Interviewer: The target is an ArsR family transcriptional regulator: MVRDSSREEDPPSVGDVLDALADDDARRIVTALSEPKTASDISEECDIPLSTTYRKLELLTDASLLSESTDIRRDGQHTTRYSVSFETVTVSIDEEDDREFEVDFTRPERTRDERLADLWSELREET

The starting antibody Fv, numbered sequentially along each chain, is: VH: EVQLQQSGAELVRPGASVKLSCTASGFTSSNLNIHWVKQRPEQGLEWIGRIDTGKDDIRYAPKFQDKATITADTSSNTAYLQLSSLTSEDTAVYYCTRPRRRSSYYLLYWGQGTTLTVSS VL: DIQMTQTTSSLSASLGDRVTISCRASQDVEALLNWYQQKPDGTVKLLIYYVDFLSSGVPSRFSGSGSGTDYSLTISNLEQEDIATYFCQQGRKFPYTFGGGTKVEIK

Predicted complex (target, then binder):
């Protein structure tokens, strides 16, 4: 457990998750996130306009498919790094209850070393 | 329904202090991420500062560092703006506002505004 | 601090006109540029975020464009309800800063 950078939100609907994964640009962004990256990095690497990149990142985060880590410098400049927050997404029908669609996530466990590396990367802003 | 409800109009004398409130409802998180914005009559908008209770972080615009104190009470979902040593320059409408998420760099929800009049 | 400039403080246009409002930032705001509408009664609403995305419920006659330091808001078919003051705002760094506003009137 840890909600990294945001207020607790309602869990995403099945529709939100499926809509996000159906989006070609959103899938390209997820694929590019082999490690935490900024919107600027993602925009350049995926060749997606920066404003569109921010919107796709918001859709993915709202669907609980990405997590965020935001650093705010002394001069007030903010930088958010995004990372994939799931290992698998499973869509199923609940056979025992209302036969509604359900979405389940398995989440990658970030090791202590991976969390520390991300923090060091964010803190390596030039001194 | 997501709402930011602000306290009522204030009429105060120069030199006094005032504390304005902003109560959030319709959000699922108990953390507050509330920004304050000032608008003098017939003027533009000025960002005063922001409190983020989830990060235990408060930021002020330099102009307001010695004028404003932003606090919050998460148990009542209420943020406060205290203004001290009031002068006629503090006569304005004060808005509370918040982004959709901490990582959103736009202000989506706006309170109705509180009119503060500083008059001798 | 990042200065936001709207050189046109007021403009008059006829119903149905195409209206464009300009905004310039003193430095690159990296697409973190938003537009707000303030009605005469003081109500403030987000219109457009991140340059060109419409906030929920905003009519499609509104659009945004720009990059780097130069941005604009366009109303393609001016309607009576669009009488308001329009502010740009940068979200790149604190303190957030707004343009001086452009008041749109019908004439």
């Amino acid at each position: 457990m840890v909600r990294d950078s945001s207020r607790e939100e309602d869990p995403p609907s099945v529709g939100d998750v499926l809509d996000a994964l159906a989006d070609d640009d959103a899938r390209r962004i997820v694929t590019a996130l082999s490690e935490p990256k900024t919107a600027s990095d993602i925009s350049e690497e995926c060749d997606i306009p920066l404003s569109t990149t921010y919107r796709k990142l918001e859709l993915l985060t709202d669907a609980s498919l990405l997590s965020e880590s935001t650093d705010i410098r002394r001069d007030g400049q903010h930088t958010t790094r995004y990372s994939v927050s799931f290992e698998t997404v499973t869509v199923s029908i609940d056979e025992e209850d209302d036969r509604e669609f359900e979405v389940d996530f398995t989440r990658p466990e970030r090791t202590r070393d991976e969390r520390l590396a991300d923090l060091w990367s964010e803190l390596r802003e030039e001194t | 329904e997501v709402q930011l409800q602000q306290s009522g109009a204030e009429l105060v004398r120069p030199g006094a202090s005032v504390k304005l409130s902003c109560t959030a409802s319709g959000f699922t998180s108990s953390n507050l991420n509330i920004h304050w914005v000032k608008q003098r009559p017939e003027q533009g908008l000025e960002w005063i500062g922001r409190i983020d209770t989830g990060k235990d972080d408060i930021r002020y615009a330099p102009k307001f560092q010695d004028k404003a104190t932003i606090t919050a009470d998460t148990s009542s979902n209420t943020a406060y703006l205290q203004l001290s040593s009031l002068t006629s320059e503090d006569t304005a409408v004060y808005y509370c506002t918040r982004p959709r998420r901490r990582s959103s760099y736009y202000l989506l929800y706006w309170g109705q505004g509180t009119t503060l009049t500083v008059s001798s | 601090d990042i200065q936001m400039t709207q050189t046109t403080s007021s403009l008059s246009a006829s119903l149905g006109d195409r209206v464009t409002i300009s905004c310039r930032a003193s430095q690159d705001v990296e697409a973190l540029l938003n537009w707000y509408q303030q009605k005469p009664d003081g109500t403030v609403k987000l219109l457009i975020y991140y340059v060109d995305f419409l906030s929920s419920g905003v009519p499609s006659r509104f659009s945004g464009s720009g990059s780097g330091t130069d941005y604009s808001l366009t109303i393609s078919n001016l309607e009576q309800e669009d009488i308001a003051t329009y502010f740009c705002q940068q979200g790149r760094k604190f303190p957030y800063t707004f343009g001086g506003g452009t008041k749109v009137e019908i004439k």

Designer: All structures and effects here are computed predictions, judged at the interface rather than measured.

Interviewer: The first step is heavy R101S+Y105R with light D52P. R101 forms salt bridges with the target's E9, D62 and E68, Y105 contacts H78 and T80, and D52 grazes S51.

Designer: Predicted affinity increases, making this the baseline. In a shifted pose, S101 hydrogen-bonds to target D62, R105 to Y82, and heavy R102 pairs with E9; P52 still grazes S51. The CDR-H3 loop may fit better, but no single substitution can take the credit.

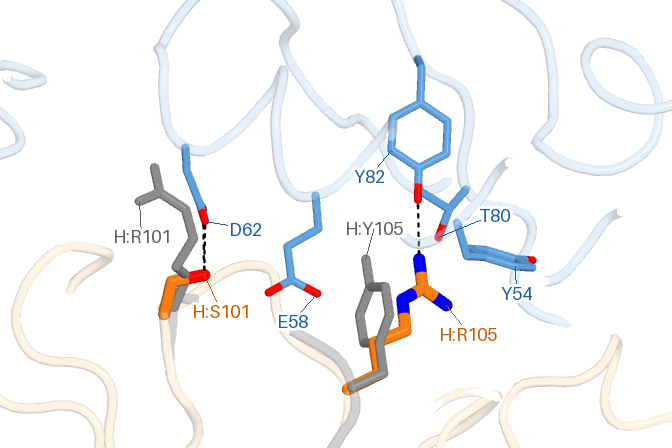
Heavy R101S+Y105R near target D62 and Y82, with old side chains gray, new ones orange and target residues blue. The close-ups each come from a single predicted structure, whose polar contacts are dashed; the description keeps to bonds found in a majority of the models.

Interviewer: What about heavy S29A+G54D with light L32W? S29 hydrogen-bonds to target D10, G54 skims E9, and L32 rests against Y54.

Designer: That brings a large predicted loss, with no reliable pose. Aspartate may repel E9, or tryptophan crowd Y54.

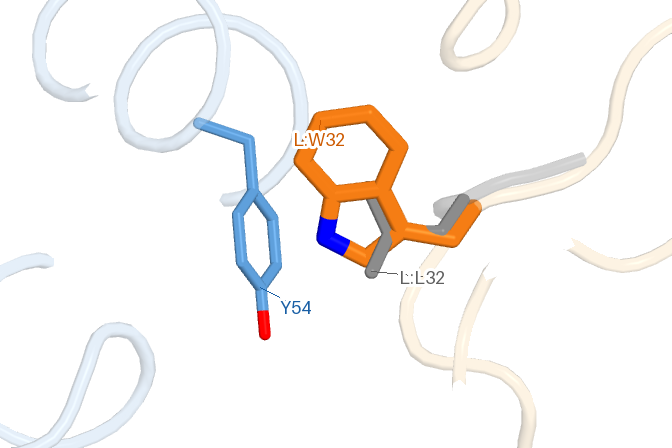
Light L32W beside target Y54, overlaid on the earlier pose.

Interviewer: And heavy G54S alone, at that CDR-H2 glycine near target E9?

Designer: Predicted affinity holds steady, and glycine stays. Serine only brushes target R7 and E8, apparently adding little.

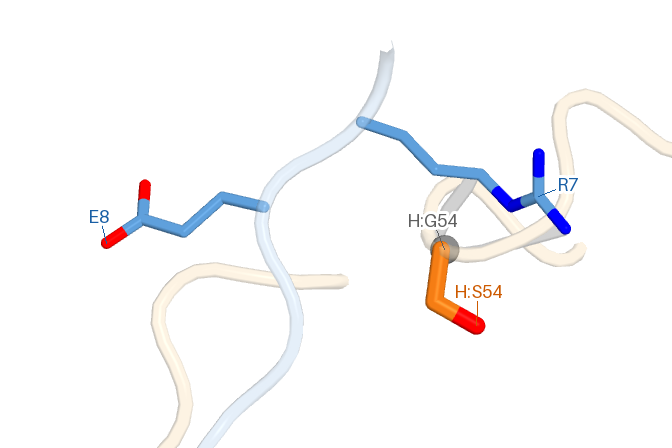
Heavy G54S near target R7 and E8.

Interviewer: Its neighbor also sits lightly against target E9. What does heavy K55I do?

Designer: The variant is less likely to bind, by the model. Isoleucine grazes target T70, the pose moves, and bonds to E9, D10 and D62 are lost. Lysine's charge may suit these acidic surroundings even without close contact.

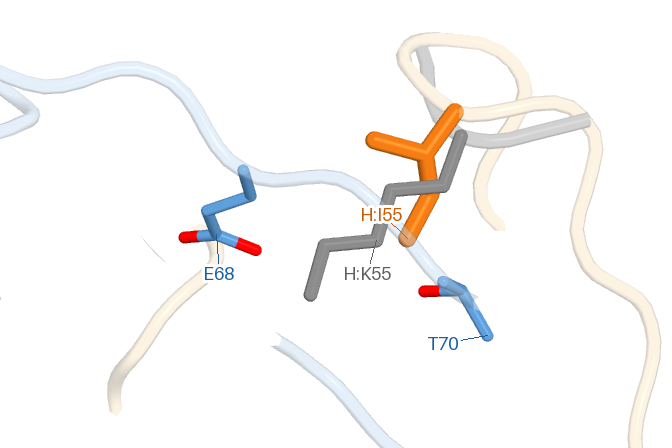
Heavy K55I near target E68 and T70.

Interviewer: Next is heavy R100G+S101R with light P52D. R100 forms salt bridges with target E58 and D62, S101 bonds to D62, and P52 skims S51.

Designer: Predicted affinity decreases sharply. G100 makes no lasting contact, and although R101 takes over the salt bridges, the binder shifts and releases target E9 and D10. The charge's placement may matter, though the two reversions could contribute.

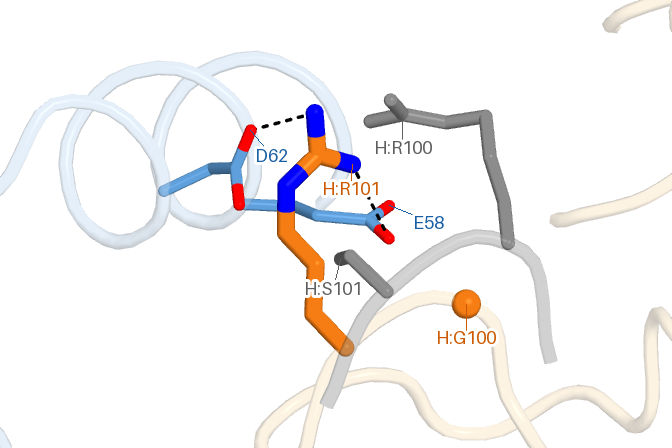
Heavy R100G+S101R near target E58 and D62.

Interviewer: Then heavy S101T+S103F+Y106F? Both serines hydrogen-bond to target D62, S103 also touches T61, and Y106 lies against E58 and bonds to it.

Designer: It is far less likely to bind, by the model, which finds no dependable pose. Both phenylalanines remove hydroxyls facing acidic residues, a plausible cause.

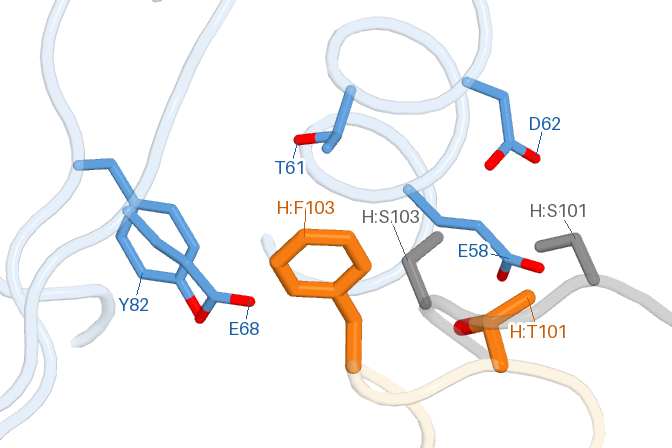
Heavy S101T+S103F near target E58, T61 and D62.

Interviewer: How about heavy S29G, where the CDR-H1 serine bonds to target D10?

Designer: The prediction is essentially unchanged, so serine stays. Glycine barely reaches D10, but heavy N31 gains a bond to the backbone of target E8, perhaps compensating.

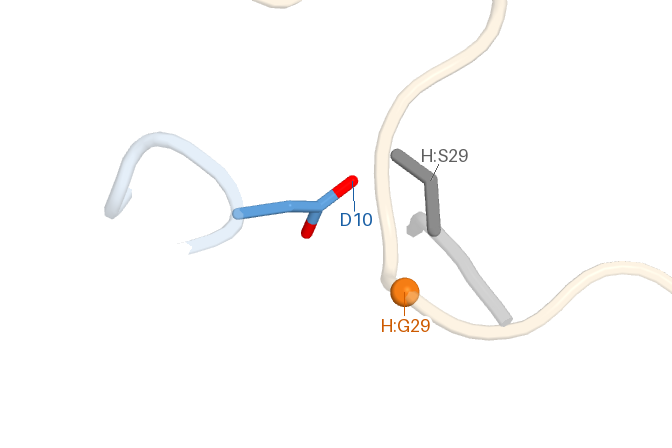
Heavy S29G beside target D10.

Interviewer: Heavy R105 hydrogen-bonds to target Y82. What happens with R105S?

Designer: There is a predicted loss. Serine finds no stable partner, and the shifted pose loses contacts between heavy R102 and target E9 and between light E30 and target Y54. Arginine's reach probably helps seat the loop.

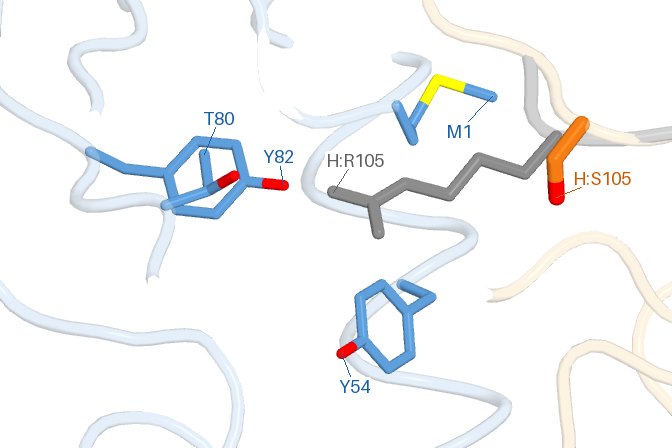
Heavy R105S near target Y54, T80 and Y82.

Interviewer: Consider heavy S101V with light P52R+F53L. S101 bonds to target D62, P52 brushes S51, and F53 covers S51, T52 and R55.

Designer: Predicted affinity decreases. R52 gains a bond to target T52, but valine presses against E58 and D62 without hydrogen bonding, and leucine keeps only R55. Losing the hydroxyl or the broad ring could explain it.

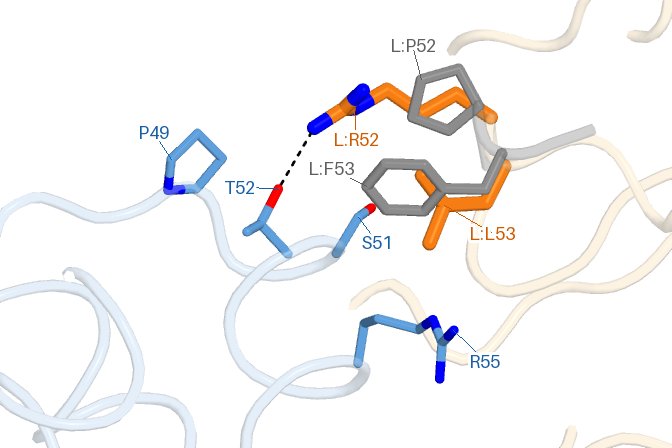
Light P52R+F53L near target S51, T52 and R55.

Interviewer: And heavy G54L+Y106D with light Y49H? G54 skims target E9, Y106 bonds to E58, and the framework's Y49 grazes R55.

Designer: The predicted loss is large, and no convincing pose emerges. Aspartate facing E58 suggests charge repulsion, though the other substitutions may share the blame.

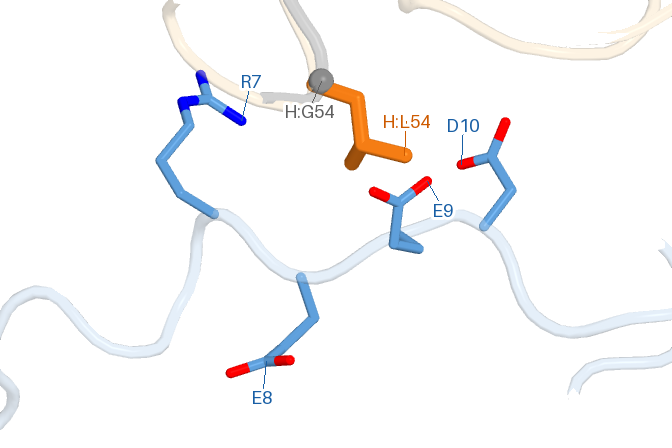
Heavy G54L near target E8, E9 and D10, overlaid on the earlier pose.

Interviewer: What of heavy R102S, where arginine forms a salt bridge with target E9?

Designer: Predicted affinity stays level, and the baseline keeps arginine. Serine makes no persistent contact, and heavy S30 loses its bond to target D10, so these links to a target loop seem dispensable.

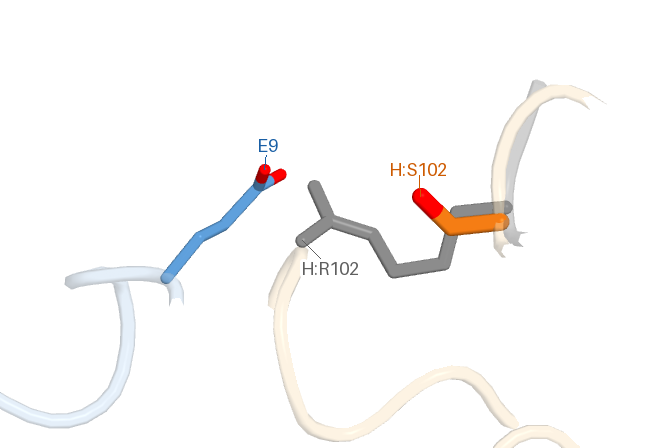
Heavy R102S beside target E9.

Interviewer: Now light Y50D. This CDR-L2 tyrosine lies against target Y54 and R55 and hydrogen-bonds to E58.

Designer: Predicted affinity decreases steeply, leaving no trustworthy pose. Aspartate gives up the ring and puts negative charge near E58, both probably costly.

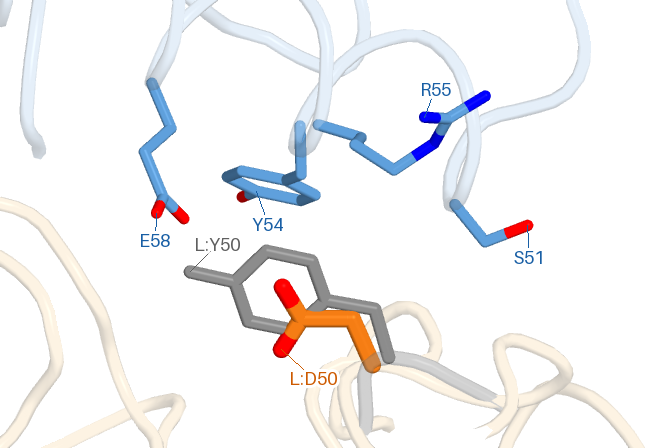
Light Y50D near target Y54, R55 and E58, overlaid on the earlier pose.

Interviewer: What about heavy N31T+S103I with light L32F? N31 brushes target E8 and D10, S103 contacts T61 and D62, and L32 meets Y54.

Designer: By the model, it is less likely to bind. T31 loses touch, while I103 nestles against target L57, E58 and Y82, and F32 against L50, S51 and Y54. The pose shifts and sheds hydrogen bonds to D10 and D62, which the extra packing apparently cannot repay.

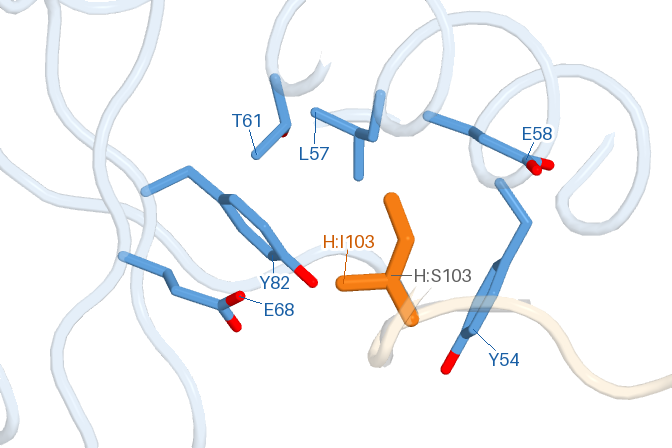
Heavy S103I near target L57, E58 and Y82.

Interviewer: Take heavy S101H with light Y50W+R92E. S101 bonds to target D62, Y50 contacts Y54, R55 and E58, and R92 skims Q77.

Designer: A large predicted loss follows, without a credible pose. Tryptophan lacks tyrosine's hydroxyl and may be too bulky, but its effect cannot be separated from the others.

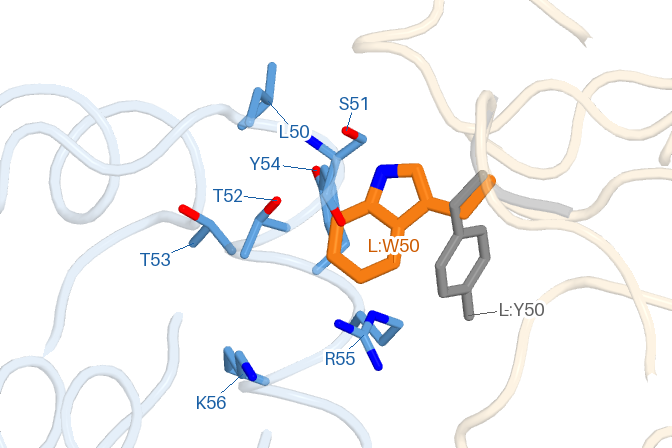
Light Y50W near target S51, Y54 and R55, overlaid on the earlier pose.

Interviewer: In CDR-L1, E30 lies against target L50 and Y54 and hydrogen-bonds to Y54. How does light E30I fare?

Designer: It is much less likely to bind, by the model, and no pose is reliable. Isoleucine cannot accept that hydrogen bond, which may be why.

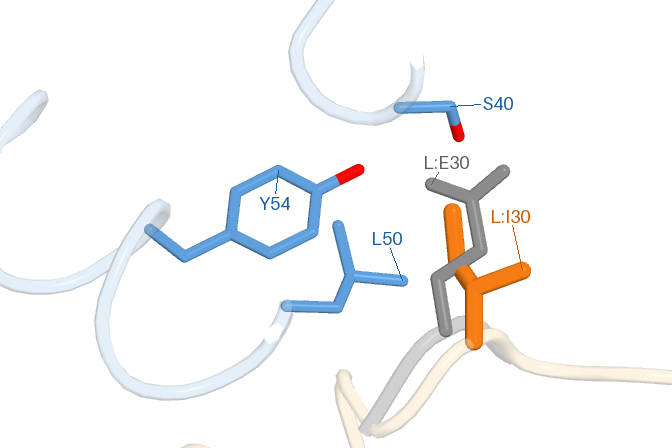
Light E30I near target S40, L50 and Y54.

Interviewer: And light E30Q, with an amide for the carboxylate that bonds to target Y54?

Designer: Predicted affinity again decreases sharply. Glutamine keeps target L50 but loses Y54, and the pose moves. Since glutamine is similar in size and polar, the carboxylate itself seems important.

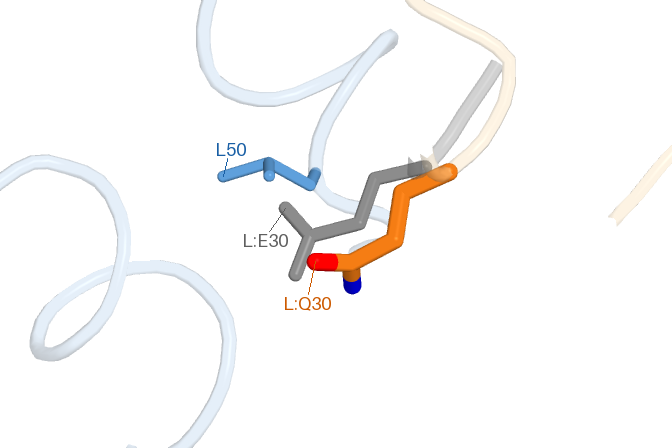
Light E30Q beside target L50.

Interviewer: What does light V51T do? The valine's backbone hydrogen-bonds to target S51.

Designer: It gives a predicted gain and becomes the baseline. Threonine only grazes S51, so the contacts do not explain the improvement.

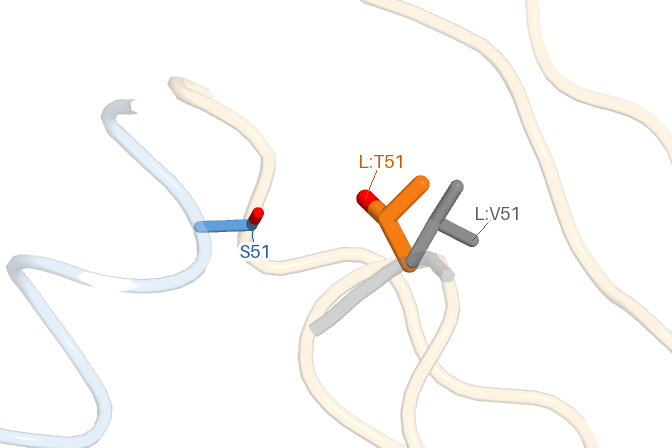
Light V51T beside target S51.

Interviewer: Which design comes out best overall?

Designer: The one with heavy R101S+Y105R and light D52P+V51T, a large predicted gain over the start, with a confidently modelled interface: VH: EVQLQQSGAELVRPGASVKLSCTASGFTSSNLNIHWVKQRPEQGLEWIGRIDTGKDDIRYAPKFQDKATITADTSSNTAYLQLSSLTSEDTAVYYCTRPRSRSSRYLLYWGQGTTLTVSS VL: DIQMTQTTSSLSASLGDRVTISCRASQDVEALLNWYQQKPDGTVKLLIYYTPFLSSGVPSRFSGSGSGTDYSLTISNLEQEDIATYFCQQGRKFPYTFGGGTKVEIK

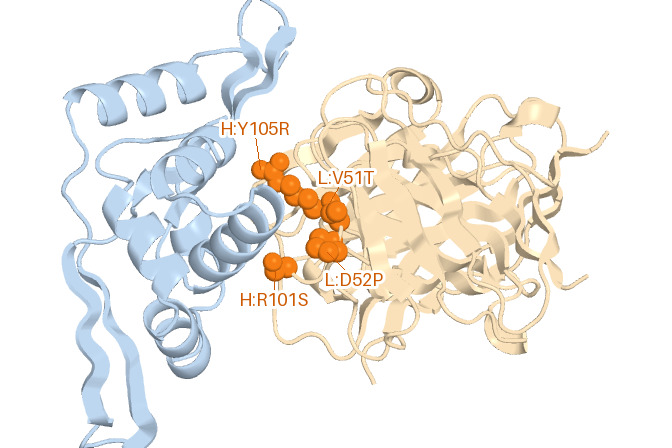
The final complex, target pale blue and binder pale orange, with side chains changed from the start as orange spheres.

Interviewer: So what does this target want from a binder?

Designer: The predictions favor positive charge and hydroxyls facing its acidic E58 and D62: arginine at heavy 100, serines at heavy 101, 103 and 104, and tyrosine at heavy 106. That support comes from modelled contacts and combined substitutions. Single substitutions support arginine at heavy 105, reaching target Y82, and lysine at heavy 55.

On the light chain, they favor glutamate at 30, bonding to target S40 and Y54, tyrosine at 50 against Y54, R55 and E58, and threonine over valine at 51. Light F53 adds an aromatic face over target S51, T52 and R55.

Heavy 29 and 102 tolerate smaller residues, and heavy 54 accepts serine. The predictions argue against neutralizing light E30, placing acids near target E58 and, less certainly, replacing the CDR-H3 serines with bulky or hydrophobic side chains.